# A nanobody against a PepSY domain from Pseudomonas

This site on a PepSY domain-containing protein from Pseudomonas poses a mixed chemical problem. A strand interleaves glutamates with hydrophobic side chains, and a neighbouring helix presents valine beside lysine. A binder has to cover nonpolar surface without stranding the charges next to it. All structures and binding outcomes here come from computer prediction, not from measurement.

Target: MIEVKDAVKVAKAAANDFLGQEMALNDLMLEEVELDPDNNTWAITLGFNVPNPNKLQRIGAALSGEIFSRKYKTFIIDAQTGEFRSMKIREI

Starting nanobody: QVQLQESGGGLVQPGGSLRLSCAASGSVSGVFLYGWYRQPPGKQREWVATITRSDRTNYADSVKGRFAISRDNAKNTVYLQMNDLKPEDTAVYYCNALVRGGDSWGQGTQVTVSS

Here is the predicted structure of the unmutated complex.
């Protein structure tokens, strides 16, 4: 059985391993935590900033400060073993 | 940003019960979950119990069935009900709050289980 801080550590490592190679994970922060006792898993939601894909916003970014978008990913961690099980798009 | 104050510790005989309280103040709306940790004499701090925003609970194997974590959101207070206490439960007990930027700790309250 692992504690929540172990699950958060595993989730951050998974974020860096699977996402950090393809994009900069700016401002990687814990955004949500939940325990699923039926499946014995931690659901760890991390948030991070990515560059906004609209290039016209780069021209206006000094006025609005919206050159980044906030993305969220939820990591499912086994609450007994601490194993990373899956990463989900936060759609709901 | 979150301040935590534990209370309710003391001296108790084996088999006895104690209820710890943790009063939270400050930016409490930002707390993801609360936990209890303990540090036995001469040992490292260890996890005891966790309660989430949706009142889901999880326990270390050594205390499961004897301890119960709960909270009162109106009072911003977290509780640890400790039953069937054993000498190995002797420790300083710490309240912990997990927030976006890390965690906050209380100062601790001593629990001593001794015949």

Numbering runs sequentially along each chain, not by an antibody scheme. Initially, the binder's CDR1 lies over target residues Leu30 to Val33, CDR2 meets Glu34 and Leu35, and CDR3 reaches Val4, Lys5 and Glu31. Each round mutates the reference, meaning the best nanobody so far, and is judged against it.

Round 1. Asparagine 58 to histidine with arginine 100 to valine gives a large predicted loss. In the reference, CDR2's Asn58 touches target Leu35, while CDR3's Arg100 rests on target Met29 and forms a salt bridge with Glu31. Valine cannot pair with a carboxylate, but the variant has no reliable pose, and either mutation could be responsible.

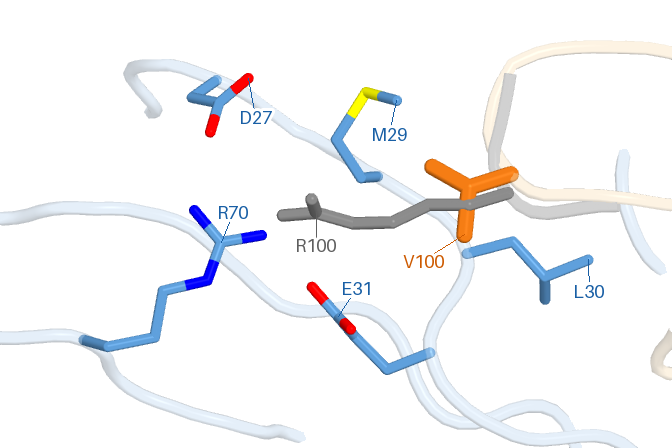
Arginine 100 to valine, overlaid on the reference pose near target Met29 and Glu31, with the old side chain gray, the new one orange and target residues blue. In every panel, a dashed line is a polar contact in that particular model; the discussion ignores those that don't recur across predictions.

Round 2. Serine 54 to tyrosine with asparagine 58 to leucine makes a better predicted binder, and both are carried forward. Tyr54 gives up serine's hydrogen bond to target Glu34 and finds no lasting partner. Leu58 extends asparagine's contact with target Leu35 to Met1 and Trp42. Covering this hydrophobic patch is the likelier source of the gain, though the mutations are not separated.

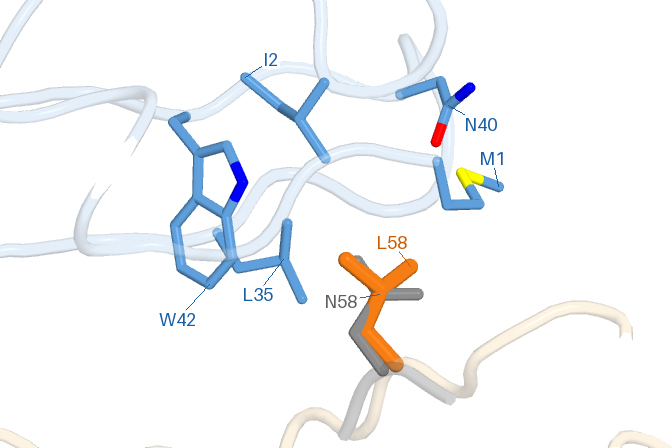
Asparagine 58 to leucine beside target Met1, Leu35 and Trp42.

Round 3. With leucine 58 to phenylalanine and tyrosine 59 to phenylalanine, predicted binding is much weaker. No dependable pose emerges. A rigid ring may fit poorly where leucine meets target Met1, Leu35 and Trp42. Binder Tyr59 only grazes Met1, but its lost hydroxyl could also matter.

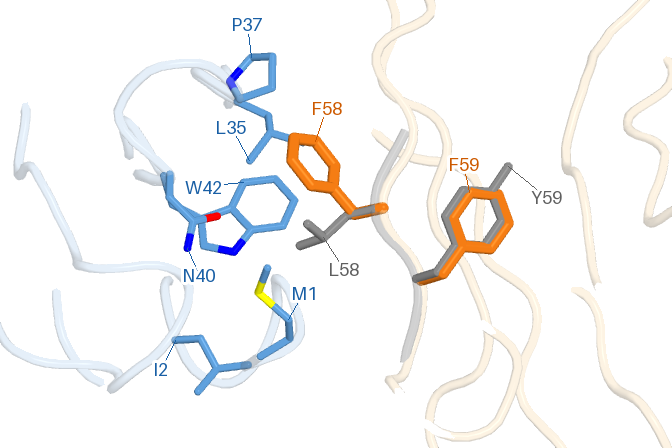
Leucine 58 and tyrosine 59, each to phenylalanine, overlaid on the reference pose near target Met1, Leu35 and Trp42.

Round 4. Phenylalanine 32 to leucine with tyrosine 54 to arginine brings a predicted gain and becomes the reference. In CDR1, Leu32 keeps target Leu30 and Glu31 but releases Glu32 and Val33. Arg54, unlike tyrosine, lies against target Glu34 and hydrogen-bonds to it through its own backbone. Binder Thr52 now hydrogen-bonds to Glu34 and contacts Leu35, while Arg100 leaves Met29. The pair may seat CDR2 better on the acidic strand.

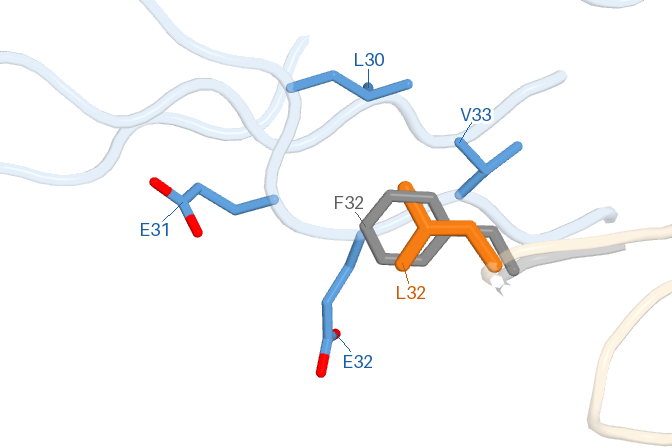
Phenylalanine 32 to leucine along target Leu30, Glu31, Glu32 and Val33.

Round 5. Leucine 58 to isoleucine with leucine 98 to serine is predicted to bind far worse. Ile58 retains target Met1 and Trp42 but loses Leu35. In CDR3, Ser98 trades leucine's packing against target Val4 and Leu30 for a hydrogen bond to Lys5. Binder Leu33, Trp47 and Thr52 also shed contacts, suggesting that the new polar link cannot repay a broad loss of packing.

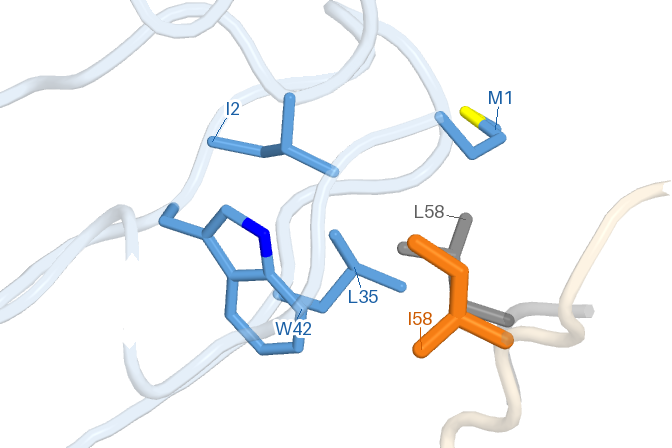
Leucine 58 to isoleucine near target Met1, Leu35 and Trp42.

Round 6. Leucine 32 to phenylalanine with aspartate 103 to glutamate yields a poorer predicted binder. Glu103 preserves the salt bridge to target Lys5, and Phe32 regains target Glu32 and Val33. However, binder Thr52 leaves Leu35 and Arg54 loses its backbone bond to Glu34. The ring's extra contacts may come at CDR2's expense.

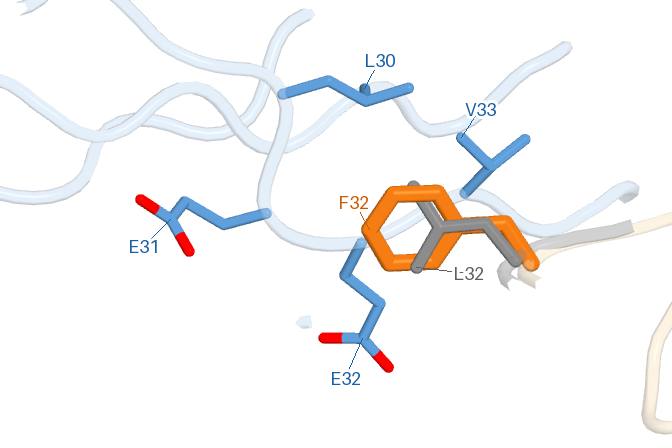
Leucine 32 to phenylalanine along target Leu30 to Val33.

Round 7. Arginine 100 to glutamine, alone, causes a large predicted loss. The salt bridge to target Glu31 disappears and the nanobody adopts another pose, with Gln100 hydrogen-bonding to target Lys12 and Leu25 and touching Leu28. Arginine appears to anchor the original orientation, despite the like charge of target Arg70 nearby.

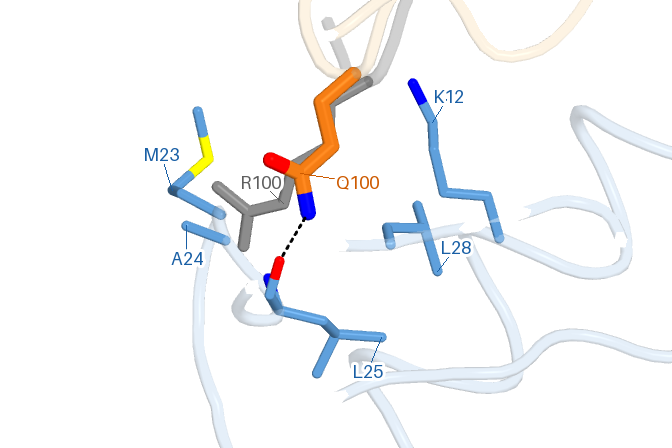
Arginine 100 to glutamine near target Lys12, Leu25 and Leu28, with the earlier binder overlaid on the new pose.

Round 8. After leucine 32 to phenylalanine and arginine 100 to lysine, predicted binding is weaker. Lys100 keeps the bridge to target Glu31 and touches Met29. Phe32 again spreads along the strand, and binder Thr52 loses both Glu34 and Leu35. The echo of round 6 suggests that the ring unsettles CDR2, although lysine may contribute.

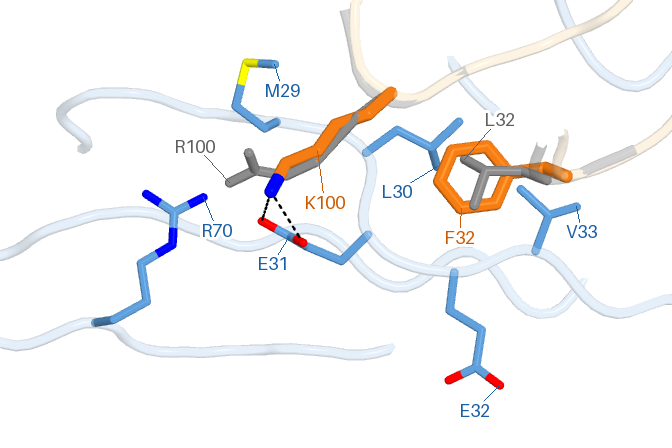
Leucine 32 to phenylalanine and arginine 100 to lysine, with target Met29 to Val33 and Arg70.

Round 9. Arginine 56 to asparagine is predicted to bind better and is kept. This CDR2 residue retains its hydrogen bond to the backbone of target Leu35 and its packing on Leu35 and Pro37, and adds a hydrogen bond to Glu34. Framework Trp47 also picks up target Ile2. Even beside a glutamate, a short, well-placed amide apparently serves better than a long cation.

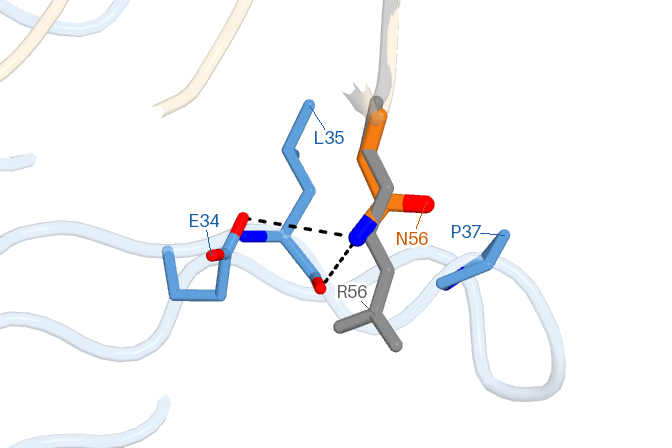
Arginine 56 to asparagine beside target Glu34, Leu35 and Pro37.

Round 10. Tyrosine 59 to isoleucine with arginine 100 to lysine makes a much poorer predicted binder, with no settled pose. Lysine could still pair with target Glu31 in round 8, which casts suspicion on position 59. Tyrosine's faint contact with target Met1 explains little, so it may instead support the nanobody's own structure.

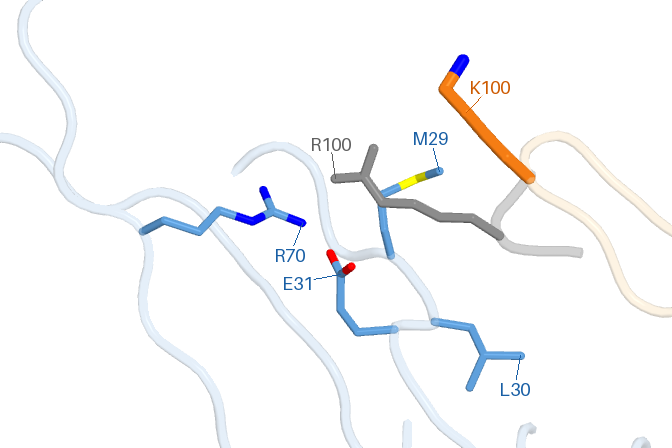
Arginine 100 to lysine, overlaid on the reference pose near target Glu31 and Arg70.

Round 11. Asparagine 56 to tyrosine with leucine 98 to phenylalanine produces a predicted loss. Tyr56 still covers target Leu35 and Pro37 but forfeits both of asparagine's hydrogen bonds. Phe98 adds target Val8 to Val4 and Leu30. At target Glu31, binder Arg100 gains a backbone bond while Leu32 loses contact. The added packing seems not to offset what CDR2 gives up.

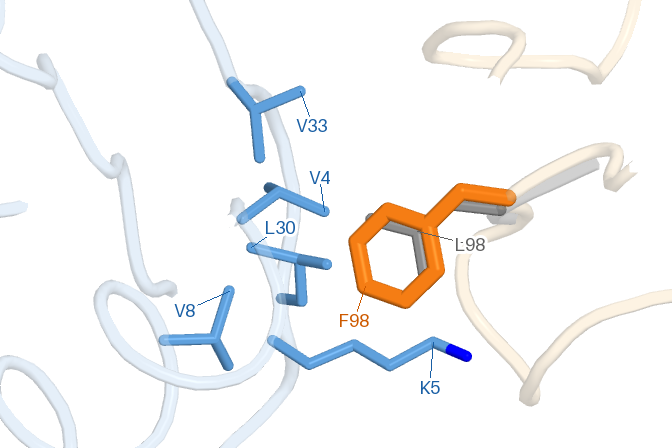
Leucine 98 to phenylalanine against target Val4, Val8 and Leu30.

Round 12. Tyrosine 59 to glycine with leucine 98 to lysine is predicted to bind much worse, and its placement is uncertain. Lysine would bring a charge to the hydrophobic target pair Val4 and Leu30, close to Lys5, while glycine could loosen CDR2. Either might suffice.

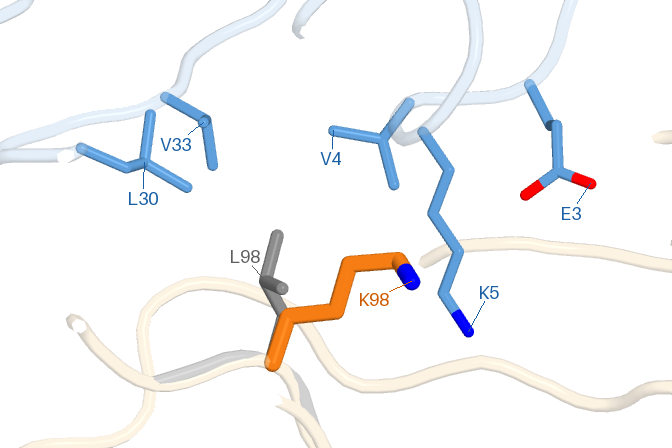
Leucine 98 to lysine, overlaid on the reference pose near target Val4, Lys5 and Leu30.

Round 13. With leucine 98 to proline, predicted binding is far weaker and no pose is convincing. Proline lacks leucine's reach toward target Val4 and Leu30 and removes a backbone hydrogen-bond donor, so both packing and the shape of CDR3 may suffer.

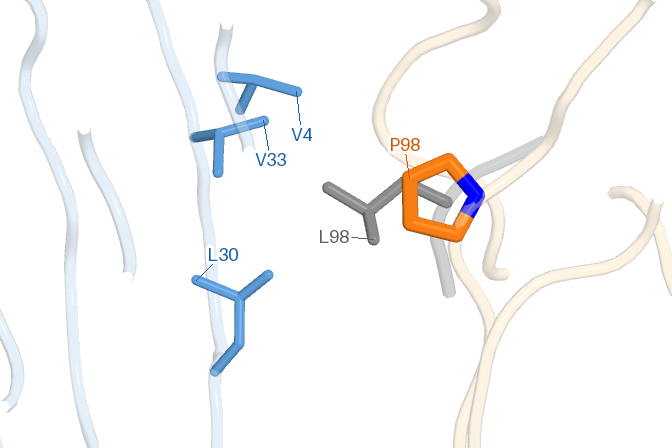
Leucine 98 to proline, overlaid on the reference pose near target Val4, Leu30 and Val33.

Round 14. Arginine 100 to glutamine, now alongside Asn56, again gives a large predicted loss. This time no reliable pose appears. The additional CDR2 hydrogen bond seemingly cannot compensate for losing the salt bridge to target Glu31.

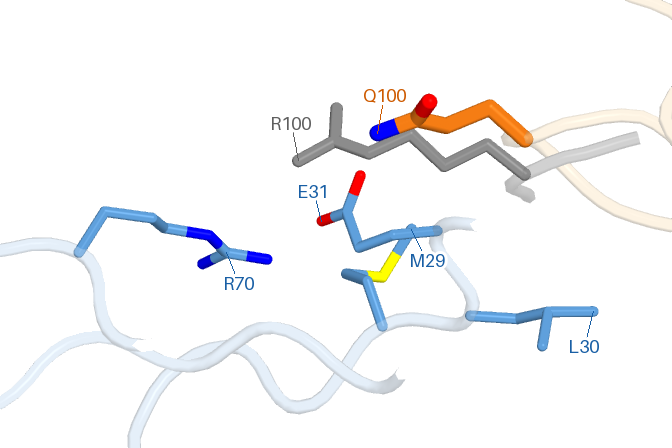
Arginine 100 to glutamine, overlaid on the reference pose near target Glu31 and Arg70.

Round 15. Leucine 58 to threonine with arginine 100 to leucine is a far poorer predicted binder, lacking a well-defined pose. Threonine offers less nonpolar surface to target Met1, Leu35 and Trp42, and leucine leaves Glu31 without its countercharge. The glutamine results suggest that the second mutation could be enough.

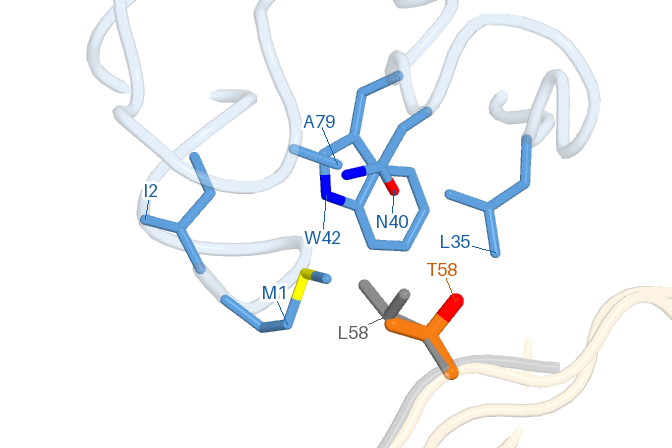
Leucine 58 to threonine, overlaid on the reference pose near target Met1, Leu35 and Trp42.

Round 16. Leucine 58 to phenylalanine with aspartate 103 to arginine leaves predicted binding much weaker and the pose unresolved. Arg103 would face target Lys5 with a like charge in place of a salt bridge. Phe58 also features in round 3, but is never tested alone.

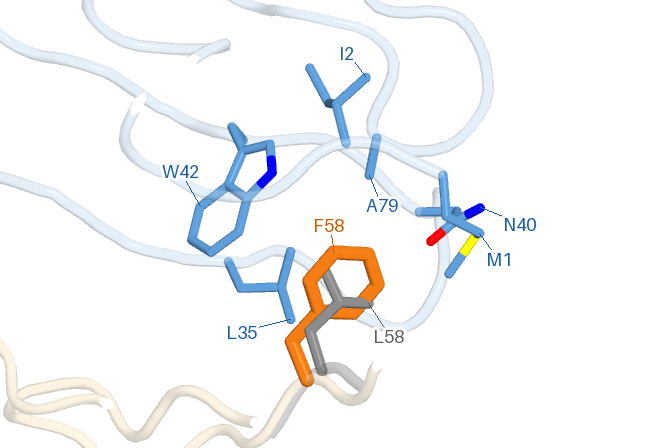
Leucine 58 to phenylalanine near target Met1, Leu35 and Trp42.

Round 17. Leucine 33 to methionine is predicted to bind worse. Both side chains reach from CDR1 to target Val4, Val33 and Trp42, so the contacts do not explain the difference. Methionine's greater flexibility may cost more to immobilize.

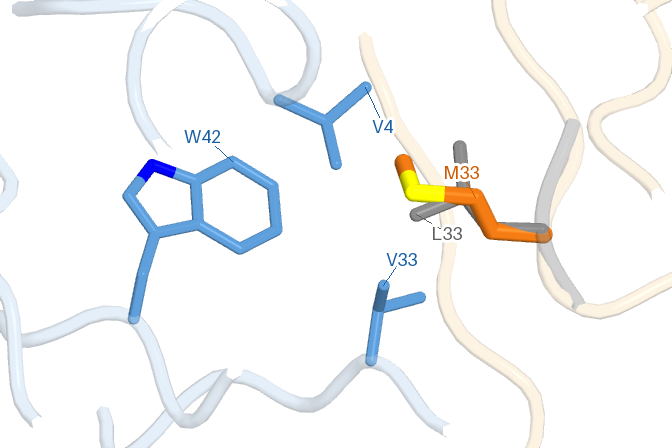
Leucine 33 to methionine against target Val4, Val33 and Trp42.

Round 18. Asparagine 56 to histidine with leucine 98 to glutamine brings a large predicted loss, with no trustworthy pose. Histidine may miss asparagine's bonds to target Glu34 and Leu35. Glutamine, like serine and lysine before it, puts a polar group where leucine covers target Val4 and Leu30.

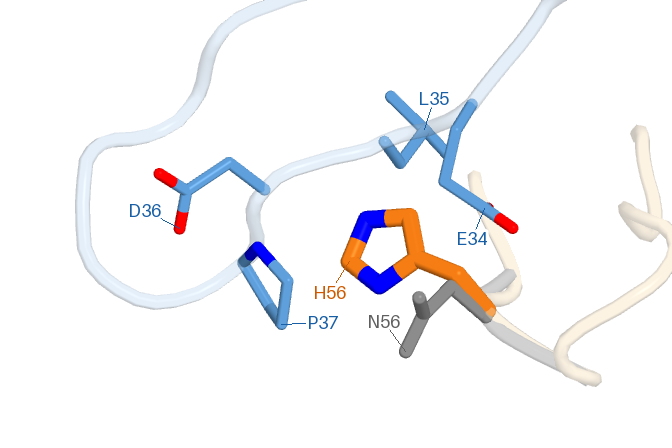
Asparagine 56 to histidine, overlaid on the reference pose near target Glu34, Leu35 and Pro37.

Round 19. Leucine 58 to arginine with aspartate 103 to glutamate is predicted to bind far worse. Arg58 keeps leucine's three target partners and adds hydrogen bonds to Asn40 and the Ala79 backbone. Glu103 still bridges to target Lys5, which binder Tyr37 now also bonds, while Trp47 loses target Ile2. The contacts hardly explain so large a drop; burying a charge in a hydrophobic patch is one possible cost.

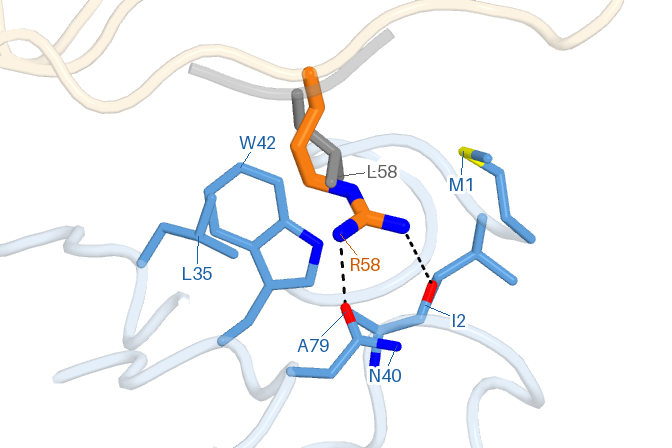
Leucine 58 to arginine among target Met1, Leu35, Asn40, Trp42 and Ala79.

The best design overall comes from round 9. It differs from the start by Leu32, Arg54, Asn56 and Leu58, has a confidently modelled interface, and is a far better predicted binder.

Final nanobody: QVQLQESGGGLVQPGGSLRLSCAASGSVSGVLLYGWYRQPPGKQREWVATITRRDNTLYADSVKGRFAISRDNAKNTVYLQMNDLKPEDTAVYYCNALVRGGDSWGQGTQVTVSS

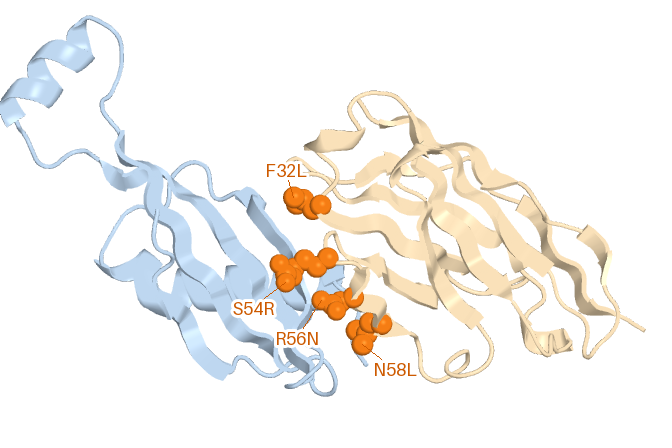
The final complex, with the target pale blue, the binder pale orange and side chains that differ from the start as orange spheres.

For this target, the predictions favor leucines on the hydrophobic patches: binder position 58 on target Met1, Leu35 and Trp42, position 33 on Val4, Val33 and Trp42, and position 98 on Val4 and Leu30. At binder position 32, they prefer leucine to phenylalanine. Around this core they favor binder Arg100 opposite target Glu31, Asp103 opposite Lys5, and Thr52, Arg54 and Asn56 hydrogen-bonding to Glu34. Framework Tyr37 and Trp47, never varied, cover the target's first three residues.

The clearest things to avoid are a neutral residue at binder position 100 and proline at 98. Polar residues at 98, replacements for Leu58 or Tyr59, rings at 56 and any change to Asp103 also accompany predicted losses, though only in paired mutations. Extra contacts alone are a poor guide: the predictions favor side chains that fit their own patch and leave neighbouring interactions intact.